The target was a YkuS family protein from Bacillota, possibly a single domain of it. Its binding site combined a hydrophobic patch, formed by strands and neighbouring loop and helix residues, with loops offering acidic side chains and exposed backbone.

Target sequence: MQGIIAVEKTLSKLADILETKGYEIVDLSESDLVGVDAIVVGGTDINLLNIQDTATDVPVINATGKTFNEIIEELGRM

The starting design was an 83-residue helical minibinder: SNRADFRRLEGYFEEASRAPRMSREARELRAKIEALMRELDALIREEERGGPDAARDREIKRLLLQVILKLYLFNKQVAEDNQ

Predicted complex (target, then binder):
Amino acid sequence: MQGIIAVEKTLSKLADILETKGYEIVDLSESDLVGVDAIVVGGTDINLLNIQDTATDVPVINATGKTFNEIIEELGRM
Amino acid sequence: SNRADFRRLEGYFEEASRAPRMSREARELRAKIEALMRELDALIREEERGGPDAARDREIKRLLLQVILKLYLFNKQVAEDNQ
Repeated sequence: MQGIIAVEKTLSKLADILETKGYEIVDLSESDLVGVDAIVVGGTDINLLNIQDTATDVPVINATGKTFNEIIEELGRM
Repeated sequence: SNRADFRRLEGYFEEASRAPRMSREARELRAKIEALMRELDALIREEERGGPDAARDREIKRLLLQVILKLYLFNKQVAEDNQ
């Protein structure tokens, strides 16, 4: 289907919109990330996220500075 | 290296854990990170003893990502708790 997206709790409006688009949403703090197709975070602590290139194949989208539509389009291209 | 990445995250975690006030939410995140770091340390020790293994490395990377993301959430929660 559309996929499983782990989303930060503070992005609940985005999560609601993604559910209407057919995504399954899991909470970032509770998920073990198994089977997750993408991760969306809203934080400005980019230094921790720069470890991304040592991590898995799961893309991480930083929502900072992006509209909901931009994030949805990024997810659709995945 | 996986050990170097682990030590860096361990340092950030120890620093954040020095905050004087922690909500229930922060304490729950701390417990999750502690459990993940124990699991990571065990897998990295296996790597150090037995050399590279593709499946183990993928699991180490997945756990590293979980720690990174939970530590990000932990730092935010601790900051809120101590504002």

Its third helix supplied most of the interface, laying L65, I68 and L69 against a patch made of target L28, L33, I39 and I51, while binder Y72 and K76 engaged target E8. All structures and binding outcomes described here were computed predictions, not measurements. Each mutant was made from the current lead, initially the starting design, and compared with it.

The swap L73Y, in helix 3, was predicted to be deleterious. The leucine had rested against target E8, L28 and S29, and with tyrosine the binder could not be placed with confidence. The larger ring may have been difficult to accommodate there.

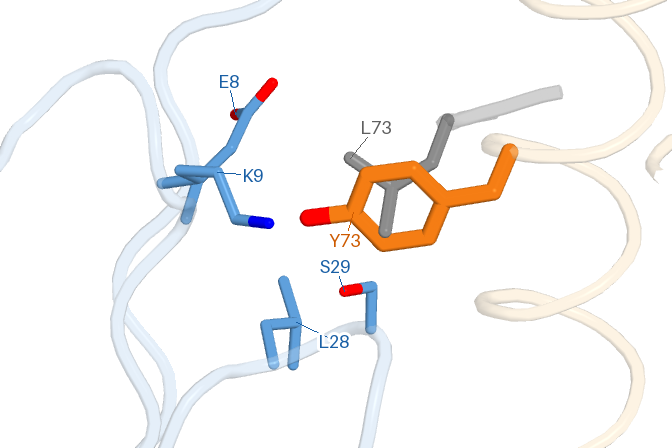
L73Y, with the old side chain in gray, the new one in orange, and target E8, K9, L28 and S29 in blue. In every panel, a dashed line is a polar contact in that particular model; only those that persist from model to model count as bonds in the text.

A mutant combining L65M and L73R in helix 3 was far inferior by the score. Binder L65 had touched target L33 and I39, so both swaps replaced interface leucines. No reliable pose emerged, and the damage could not be assigned to either swap alone.

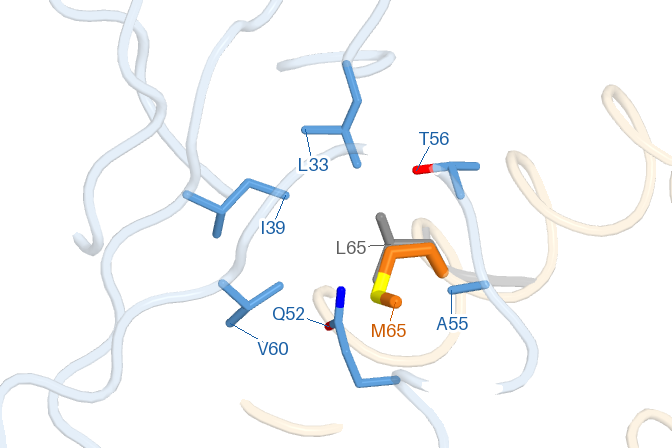
L65M laid onto the earlier design's pose, near target L33, I39, T56 and V60.

With L69M, also in helix 3, the modelled interface improved. Methionine kept the leucine's contacts with target L28 and I39 and also reached L33, suggesting that a longer, more flexible chain suited this patch. Elsewhere, binder Y12 met target I51 and binder L65 met target V58, although binder R62 and K70 lost hydrogen bonds to the target backbone. This mutant became the current lead.

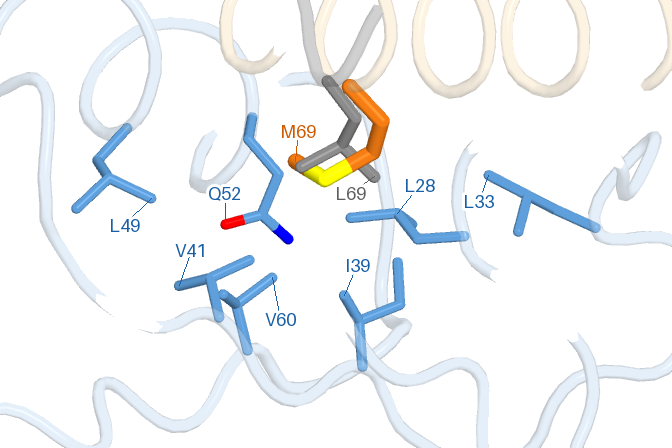
L69M among target L28, L33, I39 and V41.

Q66K, in the same helix, was predicted to be neutral and was not kept. Lysine still lay against target D32 but gave up the glutamine's hydrogen bond to its backbone. Binder R62 regained a bond to that backbone, perhaps offsetting the loss.

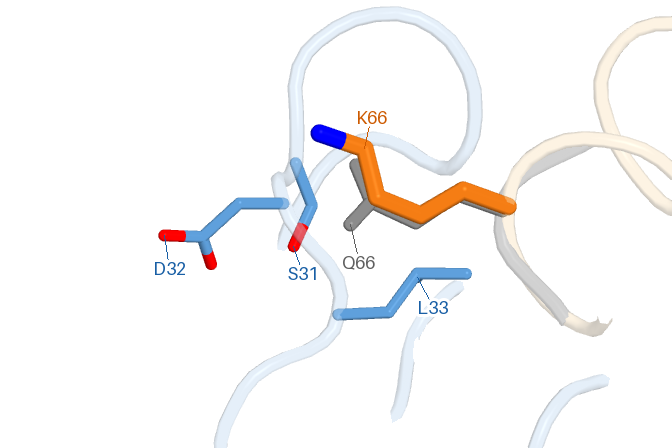
Q66K beside target S31, D32 and L33.

At the same position, Q66F was predicted to be beneficial. The hydrogen bond to target D32 again passed to binder R62, but the ring spread across target S31, D32 and L33. This broader packing probably distinguished phenylalanine from lysine, and Q66F joined L69M in the current lead.

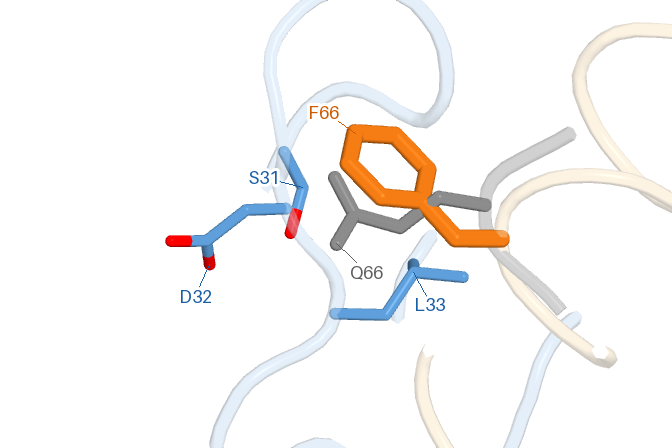
Q66F beside target S31, D32 and L33.

With Y12R, in the loop after helix 1, the modelled interface deteriorated sharply. In the current lead, the tyrosine lay against target L49 and hydrogen-bonded to N50, whereas arginine only grazed L49. The binder shifted, separating its R62 from target D32 and V34 and its L65 from target L33. The cost may therefore have arisen well beyond the swapped residue.

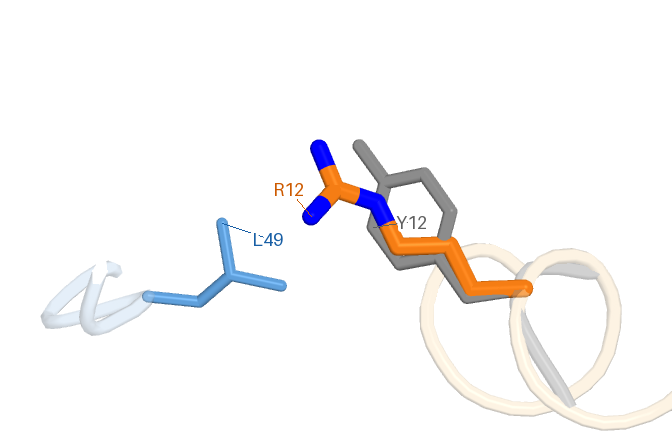
Y12R near target L49, with the old binder laid onto the new pose.

The mutant carrying L36A in helix 2 and L71K in helix 3 was superior by the score. Position 36 had no lasting target contact before or after, while position 71 moved from target L49 to L48, presumably using the lysine's hydrocarbon stem. New hydrogen bonds linked binder R8 to target T54 and binder K70 to the backbone of target L28. Neither swap could be credited separately, and both entered the current lead.

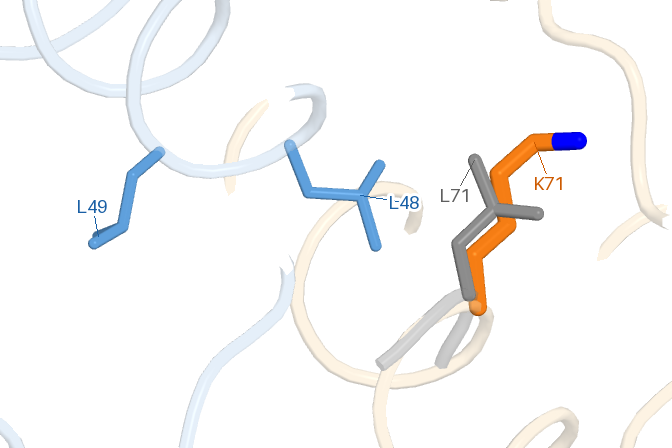
L71K beside target L48 and L49.

R8E, in binder helix 1, left the modelled interface about as good as before and was not adopted. Glutamate preserved the packing against target I51 but lost the hydrogen bond to T54. Apparently neither that bond nor the positive charge was essential.

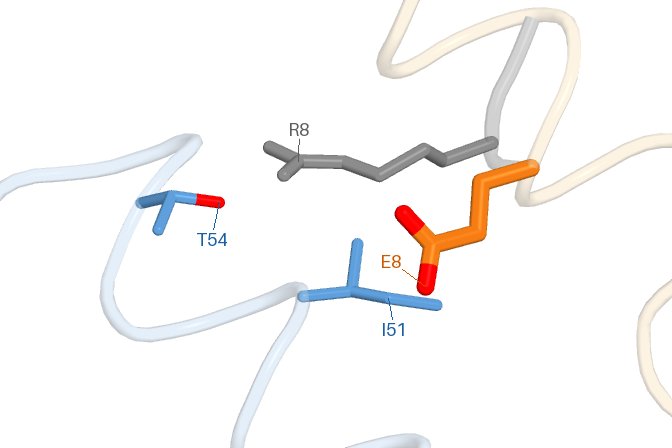
Binder R8E near target I51 and T54.

The loop swap Y12I was predicted to be tolerated, without displacing the current lead. By this stage, the tyrosine hydrogen-bonded to target D45 and touched D45, N47 and L48. Isoleucine instead settled against target L48 and I51, in what appeared to be an even exchange.

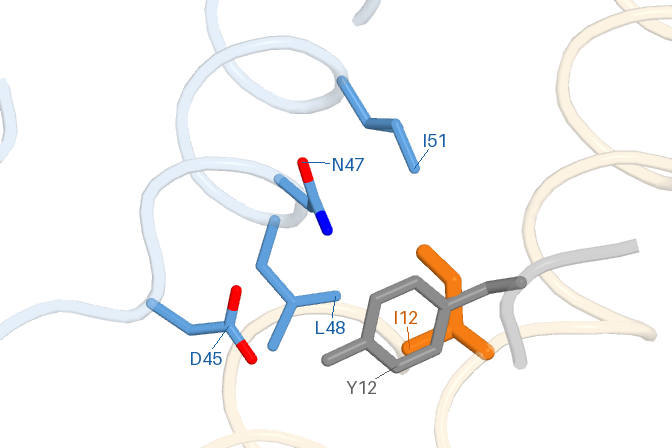
Y12I among target D45, N47, L48 and I51.

Y72E, in helix 3, was predicted to be severely damaging. Tyrosine had hydrogen-bonded to target E8 and the backbone of G43 while nestling against E8, V41, G43 and T44. Glutamate touched only target T44 and L48, and binder helix 1 lost contacts with target T54 and A55. Losing the ring and adding a charge near acidic loops were possible contributors, though the contacts alone could not establish a cause.

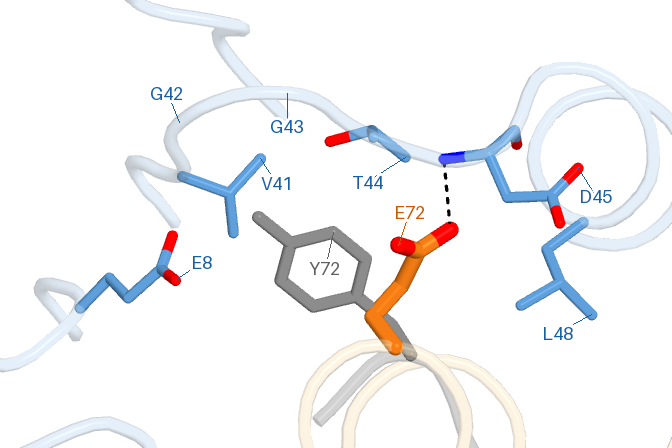
Y72E with target E8, V41, G43, T44 and L48.

Together, E25D in helix 2 and Y72D in helix 3 were predicted to be neutral, and neither was kept. Position 25 made no persistent target contact in either form. Aspartate at 72 touched target T44 and sat near the like charge of target E8, while binder L73 and K76 gained packing against E8 and K76 bonded to the backbone of target G43. These neighbours may have compensated, but the contacts did not fully explain the contrast with Y72E. Evidently, an acid in place of the ring was not always costly.

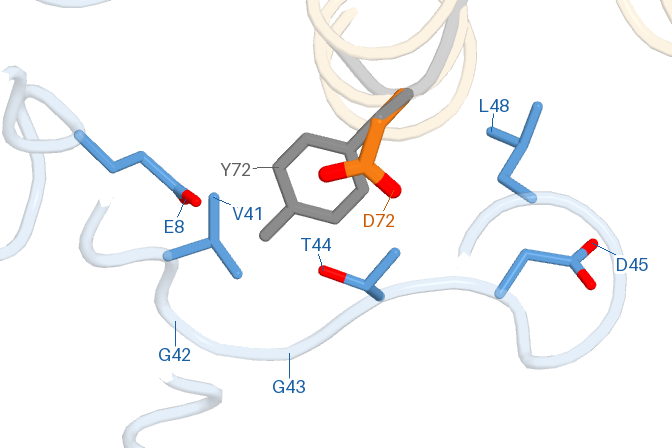
Y72D with target E8, G43, T44 and D45.

The helix 1 mutant D5E was level with the current lead by the score and was set aside. Aspartate had rested on target A55, whereas glutamate merely brushed D53, implying that the A55 contact mattered little.

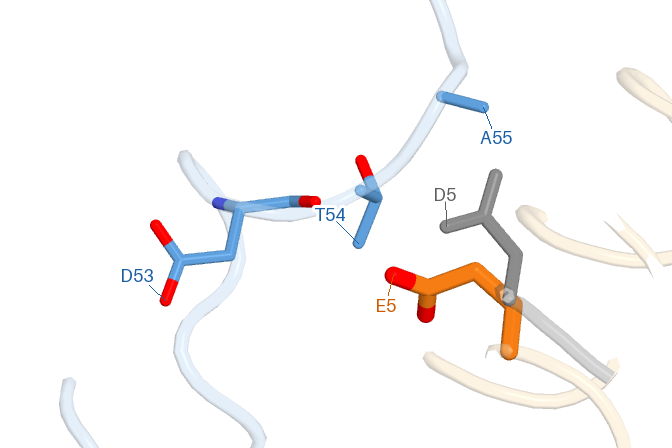
D5E near target D53, T54 and A55.

Pairing Y12R in the loop with the reversion F66Q in helix 3 was predicted to be deleterious. Arginine lost the tyrosine's contacts with target D45, N47 and L48 and scarcely reached N50. Glutamine, like phenylalanine in the current lead, touched target D32. A salt bridge gained between binder K32 and target E30 did not rescue the mutant. Earlier single swaps suggested that both changes could have contributed.

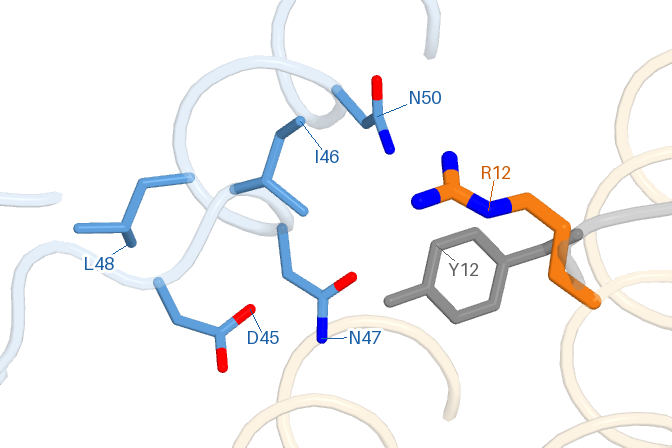
Y12R near target D45, N47, L48 and N50.

K76Y, in helix 3, produced a mutant far inferior by the score. It removed the salt bridge to target E8, and no dependable pose was found. Charge pairing probably helped to position the helix, although the bulk of the ring could also have interfered.

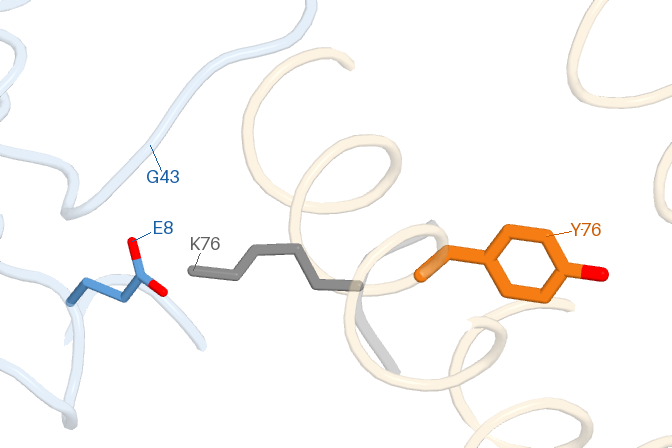
K76Y laid onto the earlier design's pose, beside target E8 and G43.

When I68N was introduced into helix 3, the modelled interface deteriorated. Isoleucine had fitted against target L48, I51 and Q52. Asparagine touched I51 and T54 and hydrogen-bonded to the I51 backbone, but the pose moved, and binder D5, R8 and L9 lost their respective contacts with target A55, T54 and I51. A polar bond seemed a poor substitute for hydrophobic packing on this helical surface.

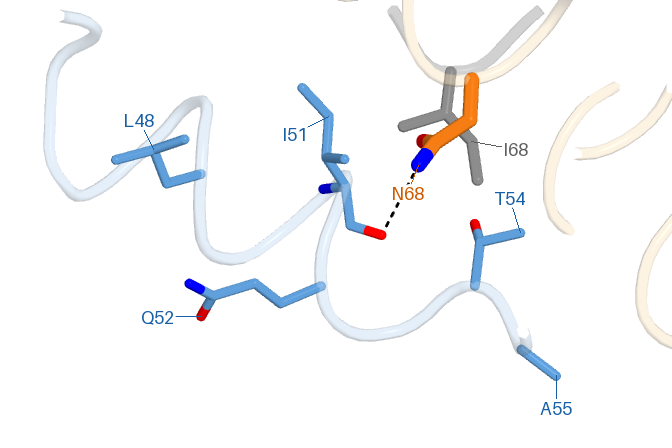
I68N among target L48, I51, Q52 and T54.

D5W, in helix 1, was predicted to be tolerated but was not carried forward. Tryptophan leaned on target T54 instead of A55, while binder R8 lost its bond to T54 and binder L9 left target I51. The large ring appeared to redistribute contacts without a net gain.

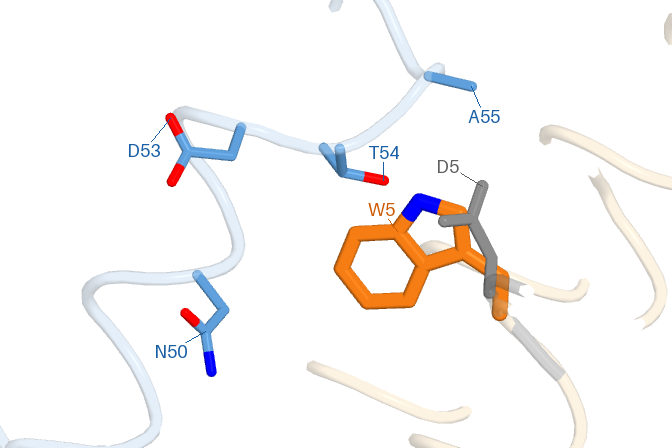
D5W near target N50, D53, T54 and A55.

The combination of R8Q in helix 1 and F66K in helix 3 was inferior by the score. Glutamine retained contact with target I51 but not the bond to T54. Lysine formed a salt bridge with target D32, yet binder K70 lost its bonds to the backbone of target L28 and S31, and binder L65 left target T56. Since R8E had been tolerated, losing phenylalanine was the likelier cause, though this mutant did not isolate it.

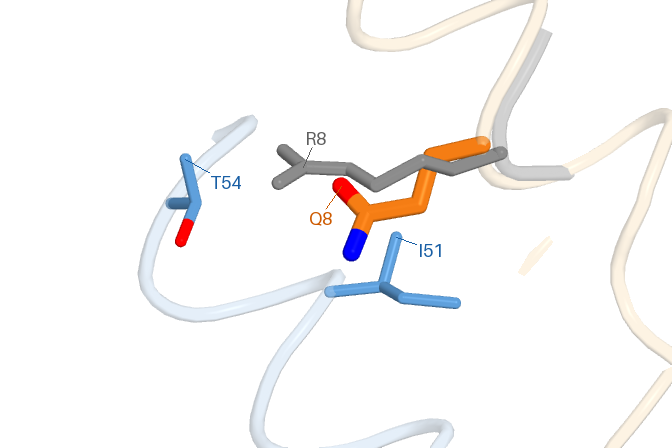
R8Q beside target I51 and T54.

Y12E, in the loop, was predicted to be neutral, leaving the current lead in place. Glutamate gave up the contacts with target D45, N47 and L48 and found no stable partner, while binder K32 engaged target S29 and E30. As with Y12I, the tyrosine's own contacts appeared dispensable.

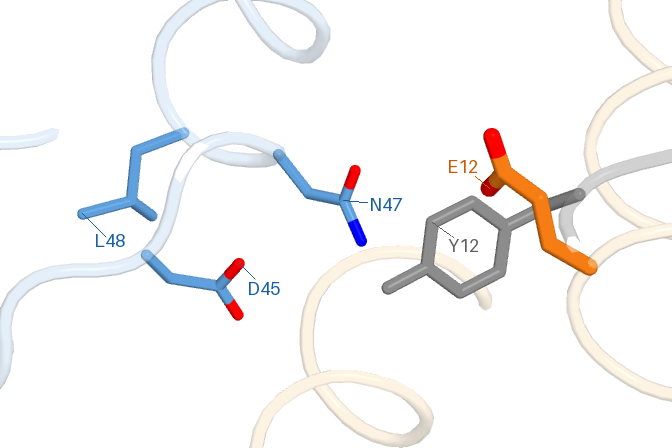
Y12E near target D45, N47 and L48.

The best design overall carried L36A, Q66F, L69M and L71K. It was far superior to the start by the score, and its interface was predicted with confidence.

Final sequence: SNRADFRRLEGYFEEASRAPRMSREARELRAKIEAAMRELDALIREEERGGPDAARDREIKRLLLFVIMKKYLFNKQVAEDNQ

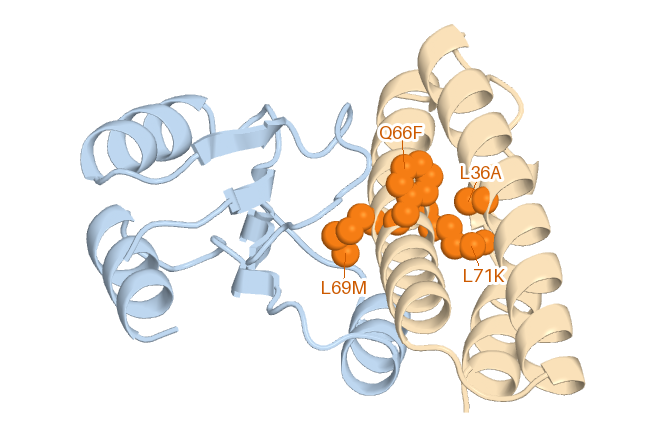
The final complex, with the target in pale blue, the binder in pale orange, and side chains that differ from the start as orange spheres.

For this target, the predictions favored an interface carried by binder helix 3 and hydrophobic at its centre. Binder L65 and M69 covered the patch around target L28, L33 and I39, with methionine preferred to leucine at 69. Binder I68 covered target L48 and I51, and at binder position 66 an aromatic ring was preferred to glutamine or lysine, even beside acidic target D32. Around this centre, the favored design used basic side chains: binder R62 and K70 bonded to target loop backbone, and binder K76 paired with target E8. Binder K71 and A36 were supported only as a pair.

The predictions also favored keeping leucine at binder position 73 and, less conclusively, tyrosine at 72, where aspartate was tolerated alongside E25D. Binder positions 5, 8 and 12 accepted quite different side chains without gain. The choices to avoid in the binder, on this computed evidence, were arginine at 12, asparagine at 68, glutamate at 72, tyrosine at 73 or 76, and L65M combined with L73R.